# Editing a nanobody against a PqqD family protein

The target is a PqqD family protein from an Anaerolineales bacterium, possibly a single domain of it.

Target sequence: MTSQLIPAPPAGVISRRLDNETILVSPDAGKIRVLNEVGSHIWQLINGQNNVAAIEAALTAHYNVAPEQVRQDVRAFLDDLTRRGLLEWQTVNTA

Starting nanobody, numbered sequentially along the chain: QVQLVESGGGPVEAGGSLRLSCAASGRTFSNYNVAWFRQAPGKEREFLSVLGPGGRGTSIADSVKGRFTMSRDPAKITVYLQMNGLKPEDTAVYYCAAVIGPLYSPSEGPRYYSDWGQGTQVTVSS

Predicted starting complex, target first:
Amino acid sequence: MTSQLIPAPPAGVISRRLDNETILVSPDAGKIRVLNEVGSHIWQLINGQNNVAAIEAALTAHYNVAPEQVRQDVRAFLDDLTRRGLLEWQTVNTA
Amino acid sequence: QVQLVESGGGPVEAGGSLRLSCAASGRTFSNYNVAWFRQAPGKEREFLSVLGPGGRGTSIADSVKGRFTMSRDPAKITVYLQMNGLKPEDTAVYYCAAVIGPLYSPSEGPRYYSDWGQGTQVTVSS
């Protein structure tokens, strides 16, 4: 089975952009997480249409940071969001 | 879900030094931004310093610049706050706080940190 994993916001997660920050609210825990400018930029790309490589490429183009460092930072961030119930993963299969 | 434990607090005479430690239970700090805050009785939590992975996003408050230094061990398991030239006004409960993810600019507000320790008391006598 060939599949592509694409991160997306779960149903029920509320987000609100204020200036260059993003506030995320989990429906389960009532906990609030505030994303800084970079986290907000990543969150904008989490729209069900970008795989992880596309997100990494966009940040590398924008922030003049080594691609290796971007990859480490993005993957750690997405893993953390997943563990907190703030991210889900969609599998796109080809028939 | 990082459980944080501060240690190294206690009584110290003015002019003395202390080194506080913050350790993560269950995993390393390798991808975390770790900060120190303090809270004196009746006051709000005051930001002291933040240290990101590889030194990115590192910052220190003007009030302690030159006296306090933050560092991370090579295994990235423990974060330290070295406090020199201590004054009675440094008396407070000291907290470490952590958040994972990229930090390409300093994050000094407590709202950015998702994980907090229980604190360690520092008491500086005159």

Every structure and binding outcome here is a computed prediction, not a measurement.

## Threonine in place of Ile100

If you put threonine in place of the binder's Ile100, predicted binding goes down. In the starting design, our baseline, this CDR3 isoleucine rests against Ala76 and Asp80 on a target helix. The variant cannot be placed on the target reliably. Threonine is smaller and more polar, so it probably offers too little nonpolar surface.

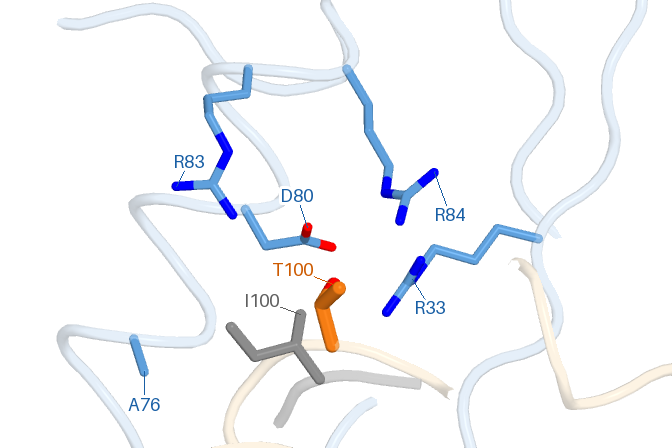
Threonine in place of Ile100, overlaid on the earlier pose near target Ala76 and Asp80, with the old side chain gray, the new one orange and target residues blue. The close-ups each come from a single predicted structure, whose polar contacts are dashed; a bond that most other predictions lack is treated as absent in the text.

## Threonine in place of Arg27, arginine in place of Ser114

For the variant with these two edits, the predicted strength of binding shrinks. The binder's Arg27, in CDR1, has no consistent partner, while its Ser114, in CDR3, hydrogen bonds to target Arg84. No dependable pose emerges after the edits. An arginine at 114 would face another positive charge, a plausible cause, though the edits are not tested separately.

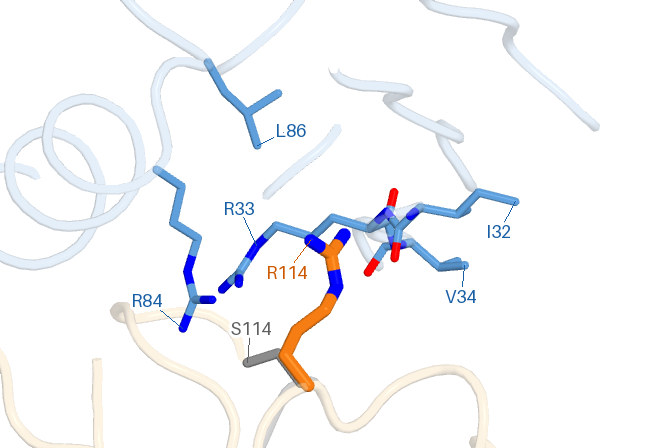
Arginine in place of Ser114, overlaid on the earlier pose near target Arg33 and Arg84.

## Leucine in place of Arg56, isoleucine in place of Arg111

In this variant, the predicted bond with the target is weaker than in the baseline. The binder's Arg56, in CDR2, hydrogen bonds to target Gln69 and forms a salt bridge with Asp73. Its Arg111, in CDR3, pairs with target Glu21 and touches Val34. Nonpolar replacements cannot supply those charge pairs, which may be why the variant's placement is uncertain. Either loss could be responsible.

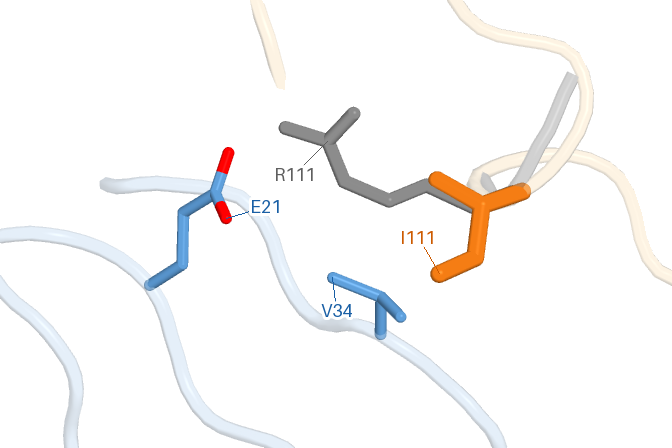
Isoleucine in place of Arg111, overlaid on the earlier pose beside target Glu21 and Val34.

## Proline in place of Leu103

As a result of proline in place of the binder's Leu103, predicted affinity is gained. The leucine only grazes target Asn36. The proline lies against target Asp73, taking over that contact from the binder's Pro102, and the backbone of binder Ser105 gains a hydrogen bond to Asn36. Proline restricts backbone rotation, so it may hold CDR3 in a shape that suits the surface. This variant becomes the baseline.

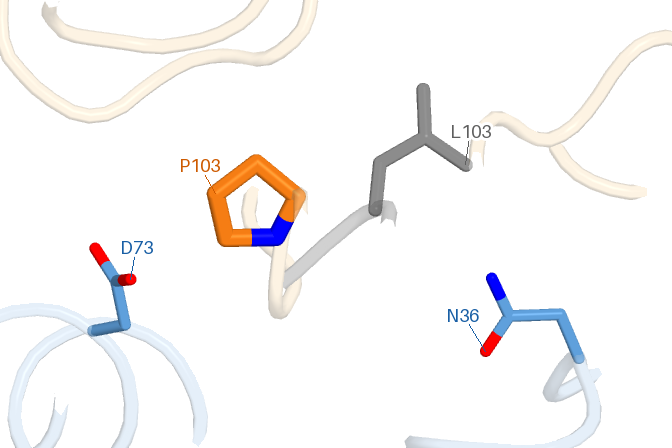
Proline in place of Leu103, with target Asn36 and Asp73.

## Histidine in place of Pro102

With histidine in place of Pro102, the binder is predicted to bind much less avidly. The proline sits against target Val38 and Phe77, nonpolar residues from two helical stretches. With histidine, the model finds no convincing arrangement. A larger, polar ring probably fits this patch poorly, and the loop also loses a backbone constraint.

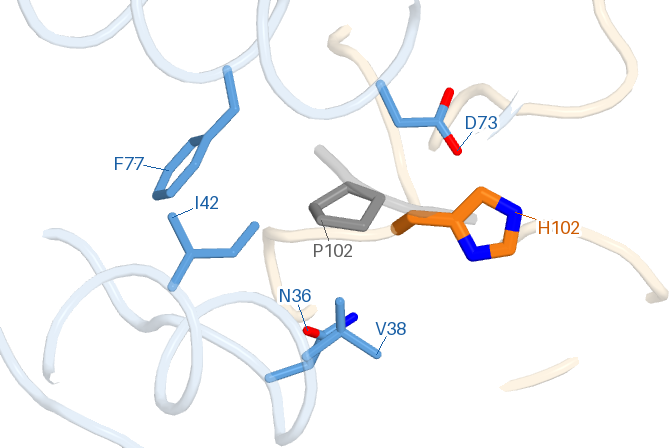
Histidine in place of Pro102, near target Val38, Ile42 and Phe77.

## Leucine in place of Gly101

If you put leucine in place of the binder's Gly101, predicted binding goes down sharply. The glycine just brushes target Phe77, and the leucine variant has no trustworthy pose. A light contact need not mean spare room: glycine may let the loop approach closely or bend in a way other residues resist.

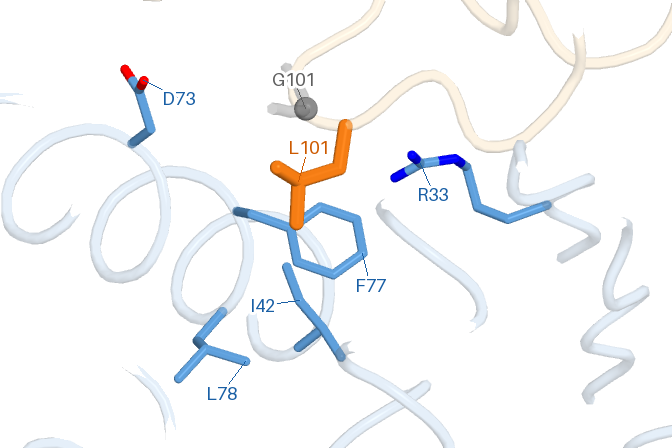
Leucine in place of Gly101, overlaid on the earlier pose near target Arg33, Ile42 and Phe77.

## Arginine in place of Pro102

For the variant with arginine in place of the binder's Pro102, the predicted strength of binding shrinks greatly. Proline's fit against target Val38 and Phe77 again gives way to an uncertain placement. Although target Asp73 is nearby, a long, charged side chain seems no more welcome than histidine. Both results suggest a site for something compact and nonpolar.

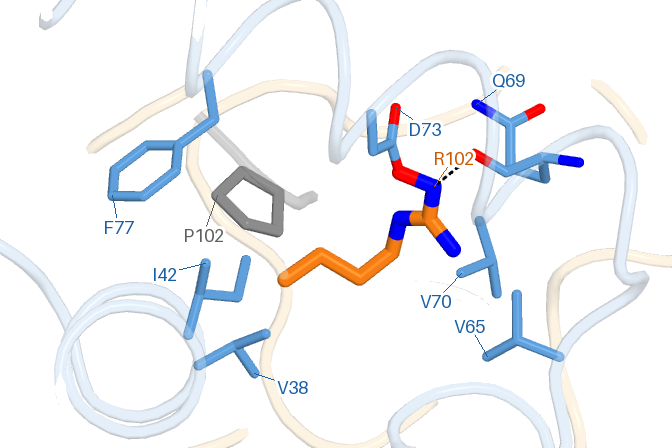
Arginine in place of Pro102, near target Val38, Asp73 and Phe77.

## Aspartate in place of Tyr104, glycine in place of Ser105

In this variant, the predicted bond with the target is far weaker than in the baseline. The binder's Tyr104 lies among target Val38, Tyr63, Val65, Val70 and Asp73, and hydrogen bonds to Asp73. Its Ser105 bonds to target Asn36 through the backbone. The edited binder has no reliable pose. Aspartate removes the ring and would bring negative charge toward Asp73, while glycine may loosen the loop; their shares cannot be separated.

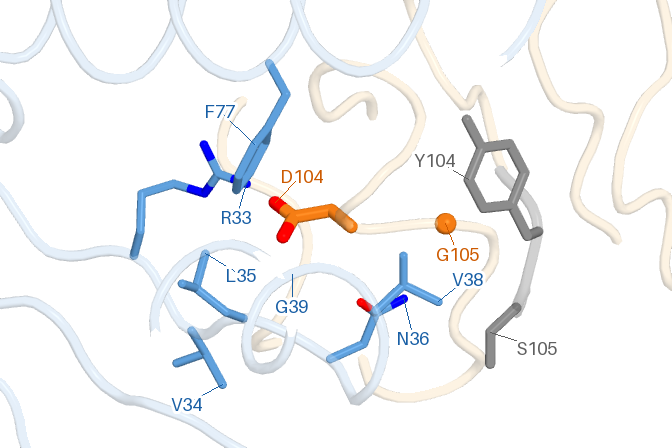
Aspartate in place of Tyr104 and glycine in place of Ser105, overlaid on the earlier pose near target Asn36 and Val38.

## Glutamate in place of Arg56, arginine in place of Tyr112

As a result of these two edits, a great deal of predicted affinity is lost. In the baseline, the binder's Arg56 touches and hydrogen bonds to target Gln69. Its Tyr112, in CDR3, hydrogen bonds to target Glu21 and covers Val34, Leu35 and Asn36. The model cannot settle the variant on the target. Glutamate may be repelled by target Asp73, and arginine may replace tyrosine's flat ring poorly, but neither effect is isolated.

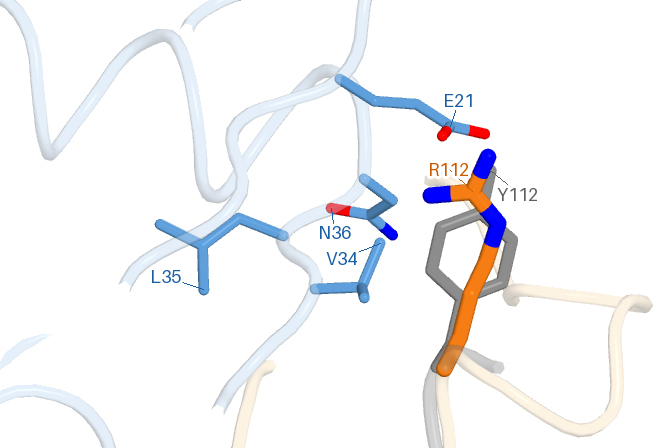
Arginine in place of Tyr112, overlaid on the earlier pose beside target Glu21, Val34, Leu35 and Asn36.

## Arginine in place of Tyr104

With arginine in place of Tyr104, the binder is expected to bind far less avidly. Arginine could in principle pair with target Asp73, tyrosine's hydrogen bond partner, yet no credible pose results. The target's Val38, Val65 and Val70 make these surroundings largely nonpolar, so the ring's packing probably matters more than an opposite charge.

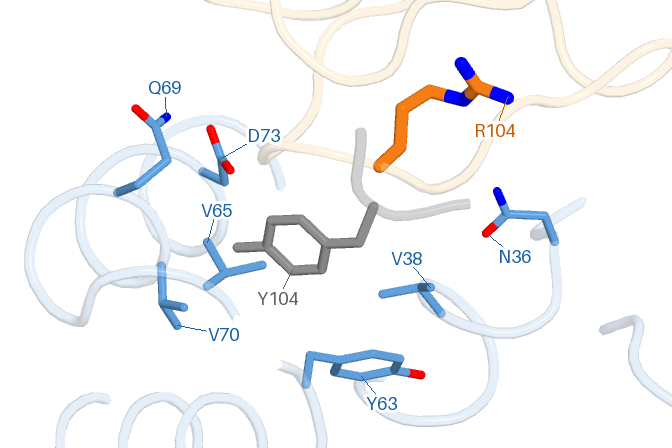
Arginine in place of Tyr104, overlaid on the earlier pose among target Val38, Tyr63, Val65, Val70 and Asp73.

## Alanine in place of Gly101, lysine in place of Tyr112

If you make these two edits in the binder, predicted binding goes down steeply. The baseline has glycine skimming target Phe77 and tyrosine spanning target Glu21 and Val34 through Asn36; the variant's position is unresolved. Lysine might attract Glu21 but lacks the ring, and even alanine might crowd position 101. Both positions have fared badly in other variants, so either could be the cause.

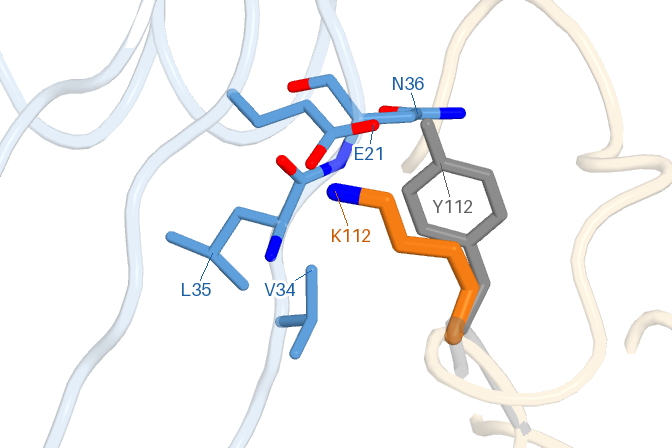
Lysine in place of Tyr112, overlaid on the earlier pose beside target Glu21, Val34, Leu35 and Asn36.

## Threonine in place of Asn31, phenylalanine in place of Ile100

For the variant with these two edits, the predicted strength of binding grows greatly. The binder's Asn31, in CDR1, touches target Ala76, whereas threonine has no lasting contact. Its Ile100 meets target Ala76 and Asp80, with a backbone hydrogen bond to Arg33. Phenylalanine reaches target Arg33, Leu35, Phe77, Asp80, Leu81 and Arg84, apparently filling a pocket between strand and helix.

Nearby, binder Pro102 regains target Asp73 from Pro103 and replaces Ser105 in making a backbone hydrogen bond to target Asn36. Ser105 now bonds to target Glu37. The larger nonpolar side chain is the likelier source of the gain, consistent with threonine's poor showing at 100, but it is not tested alone. Both edits enter the baseline.

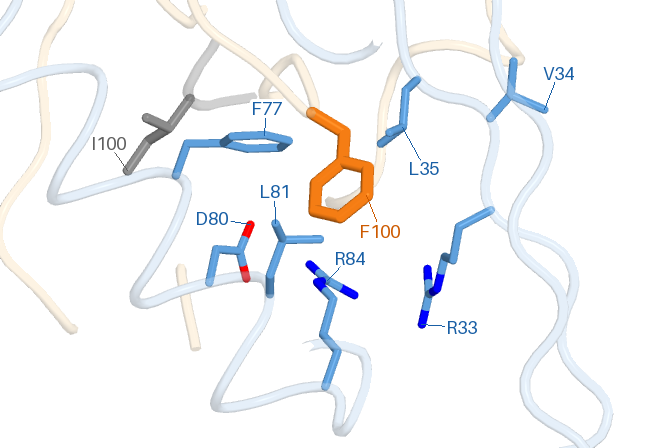
Phenylalanine in place of Ile100, with the old binder overlaid on the new pose, among target Arg33, Leu35, Phe77, Leu81 and Arg84.

## Leucine in place of Val99, phenylalanine in place of Tyr104

In this variant, the predicted bond with the target is stronger than in the baseline. The binder's Val99 grazes target Asn36, and leucine there has no regular partner. Phenylalanine at 104 loses target Tyr63 but keeps Val38, Val65, Val70 and Asp73, hydrogen bonding to Asp73 through its backbone. This site thus appears to need the ring more than the hydroxyl.

The pose also shifts. Binder Tyr32 gains contact and a hydrogen bond with target Asp80, and Arg56 settles against target Gln69. Binder Phe100 leaves target Phe77 and Asp80, and Pro102 loses its bond to target Asn36. With so much moving, neither edit can take the credit alone. Both are carried forward.

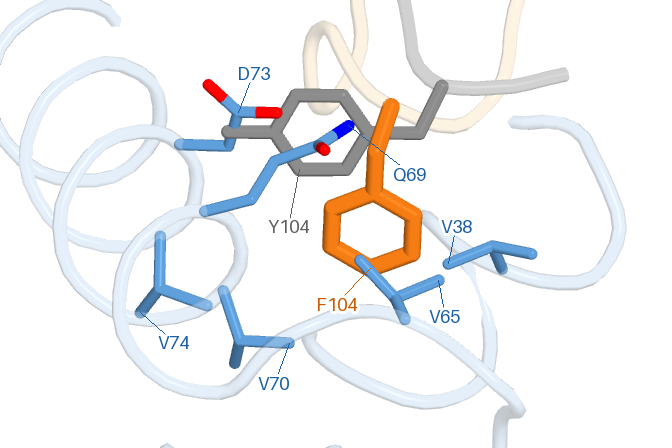
Phenylalanine in place of Tyr104, with the old binder overlaid on the new pose, among target Val38, Val65, Val70 and Asp73.

## Leucine in place of Gly101, on the Phe100 and Phe104 baseline

As a result of leucine in place of the binder's Gly101, much predicted affinity is lost. Glycine lightly touches target Leu35 and Phe77, while leucine presses against Asn36 and Phe77. Binder Phe100 gains target Asp80 and Phe104 gains Tyr63, but Phe100 loses target Leu24 and Leu35, and binder Tyr32 no longer rests on Asp80. The added bulk seems to unseat Phe100, so a new contact can cost its neighbors better ones.

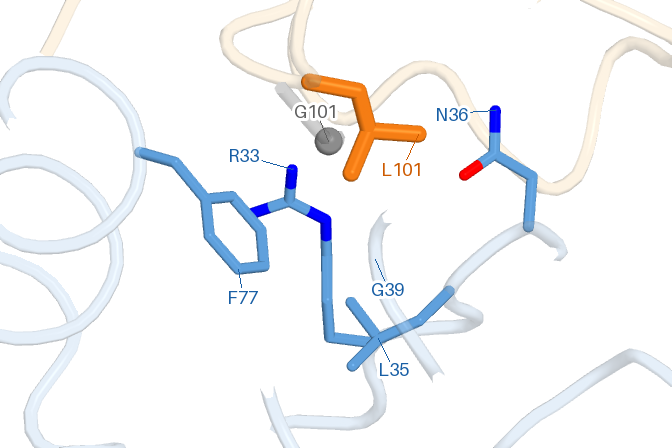
Leucine in place of Gly101, near target Leu35, Asn36 and Phe77.

## Threonine in place of Ser107

With threonine in place of Ser107, the binder is predicted to bind less avidly. This CDR3 serine hydrogen bonds to target Asn36, which threonine scarcely reaches. The backbone bond from binder Ser114 to target Lys31 also disappears. Threonine keeps the hydroxyl, but its extra methyl group may turn that group away or nudge the loop.

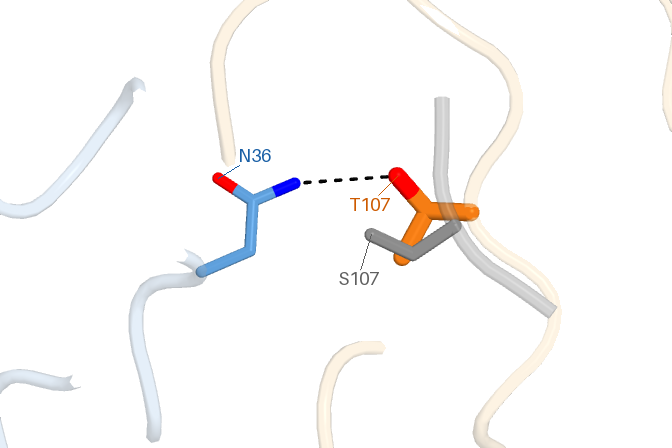
Threonine in place of Ser107, beside target Asn36.

## Serine in place of Arg27, asparagine in place of Tyr32

If you make these two CDR1 edits, predicted binding goes down. The binder's Arg27 sits near the like charge of target Arg83, and its Tyr32 rests on and hydrogen bonds to target Asp80. Neither replacement keeps a stable contact. Any relief of repulsion is probably outweighed by the shorter asparagine failing to reach Asp80, though the pair leaves this unproven.

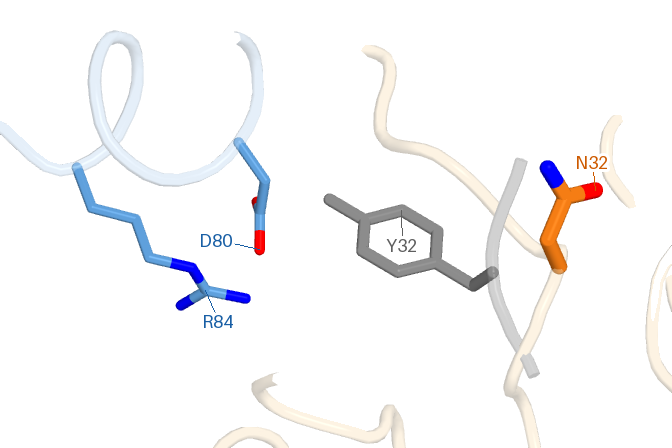
Asparagine in place of Tyr32, near target Asp80 and Arg84.

## The final design

The best design has threonine in place of Asn31, leucine in place of Val99, phenylalanine in place of both Ile100 and Tyr104, and proline in place of Leu103. It is predicted to bind far better than the start, with a confidently modelled interface.

Final sequence: QVQLVESGGGPVEAGGSLRLSCAASGRTFSTYNVAWFRQAPGKEREFLSVLGPGGRGTSIADSVKGRFTMSRDPAKITVYLQMNGLKPEDTAVYYCAALFGPPFSPSEGPRYYSDWGQGTQVTVSS

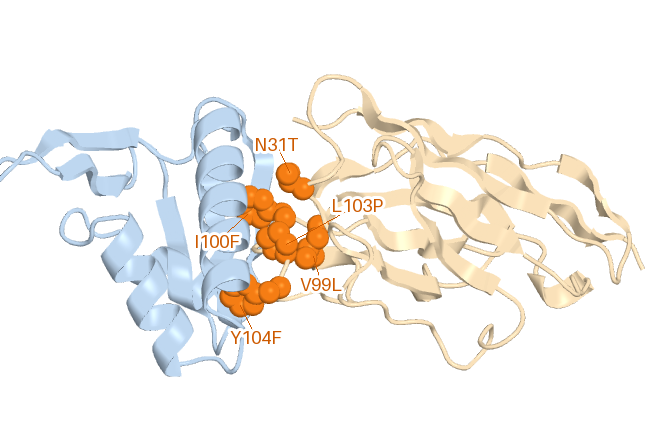
The whole final complex, with the target pale blue, the binder pale orange and side chains that differ from the start as orange spheres.

## What this target wants from a binder

The predictions favor a nonpolar core in CDR3. Binder position 100 suits a large aromatic side chain, set among target Leu24, Arg33, Leu35, Leu81, Arg84 and Leu86. Position 104 suits another, against target Val38, Val65 and Val70. Between them, the favored run is glycine at 101, proline at 102 against target Val38, Gly39, Ile42 and Phe77, and proline at 103 against Asp73.

Around that core, the favored design matches the target's polar groups. Binder Arg56 pairs with target Asp73, Arg111 and Tyr112 with Glu21, Tyr32 with Asp80, Ser105 and Ser107 with Asn36, and Ser114 and Asp115 with Arg84. Of these, only Ser107 is tested alone, so the rest are less certain.

The predictions argue against bulk at binder position 101, large polar or charged residues at 102, charge at 104, and threonine at 100 or 107. More tentatively, they disfavor removing the arginines at 56 and 111, trading the ring at 112 for a positive charge, or placing an arginine opposite target Arg84.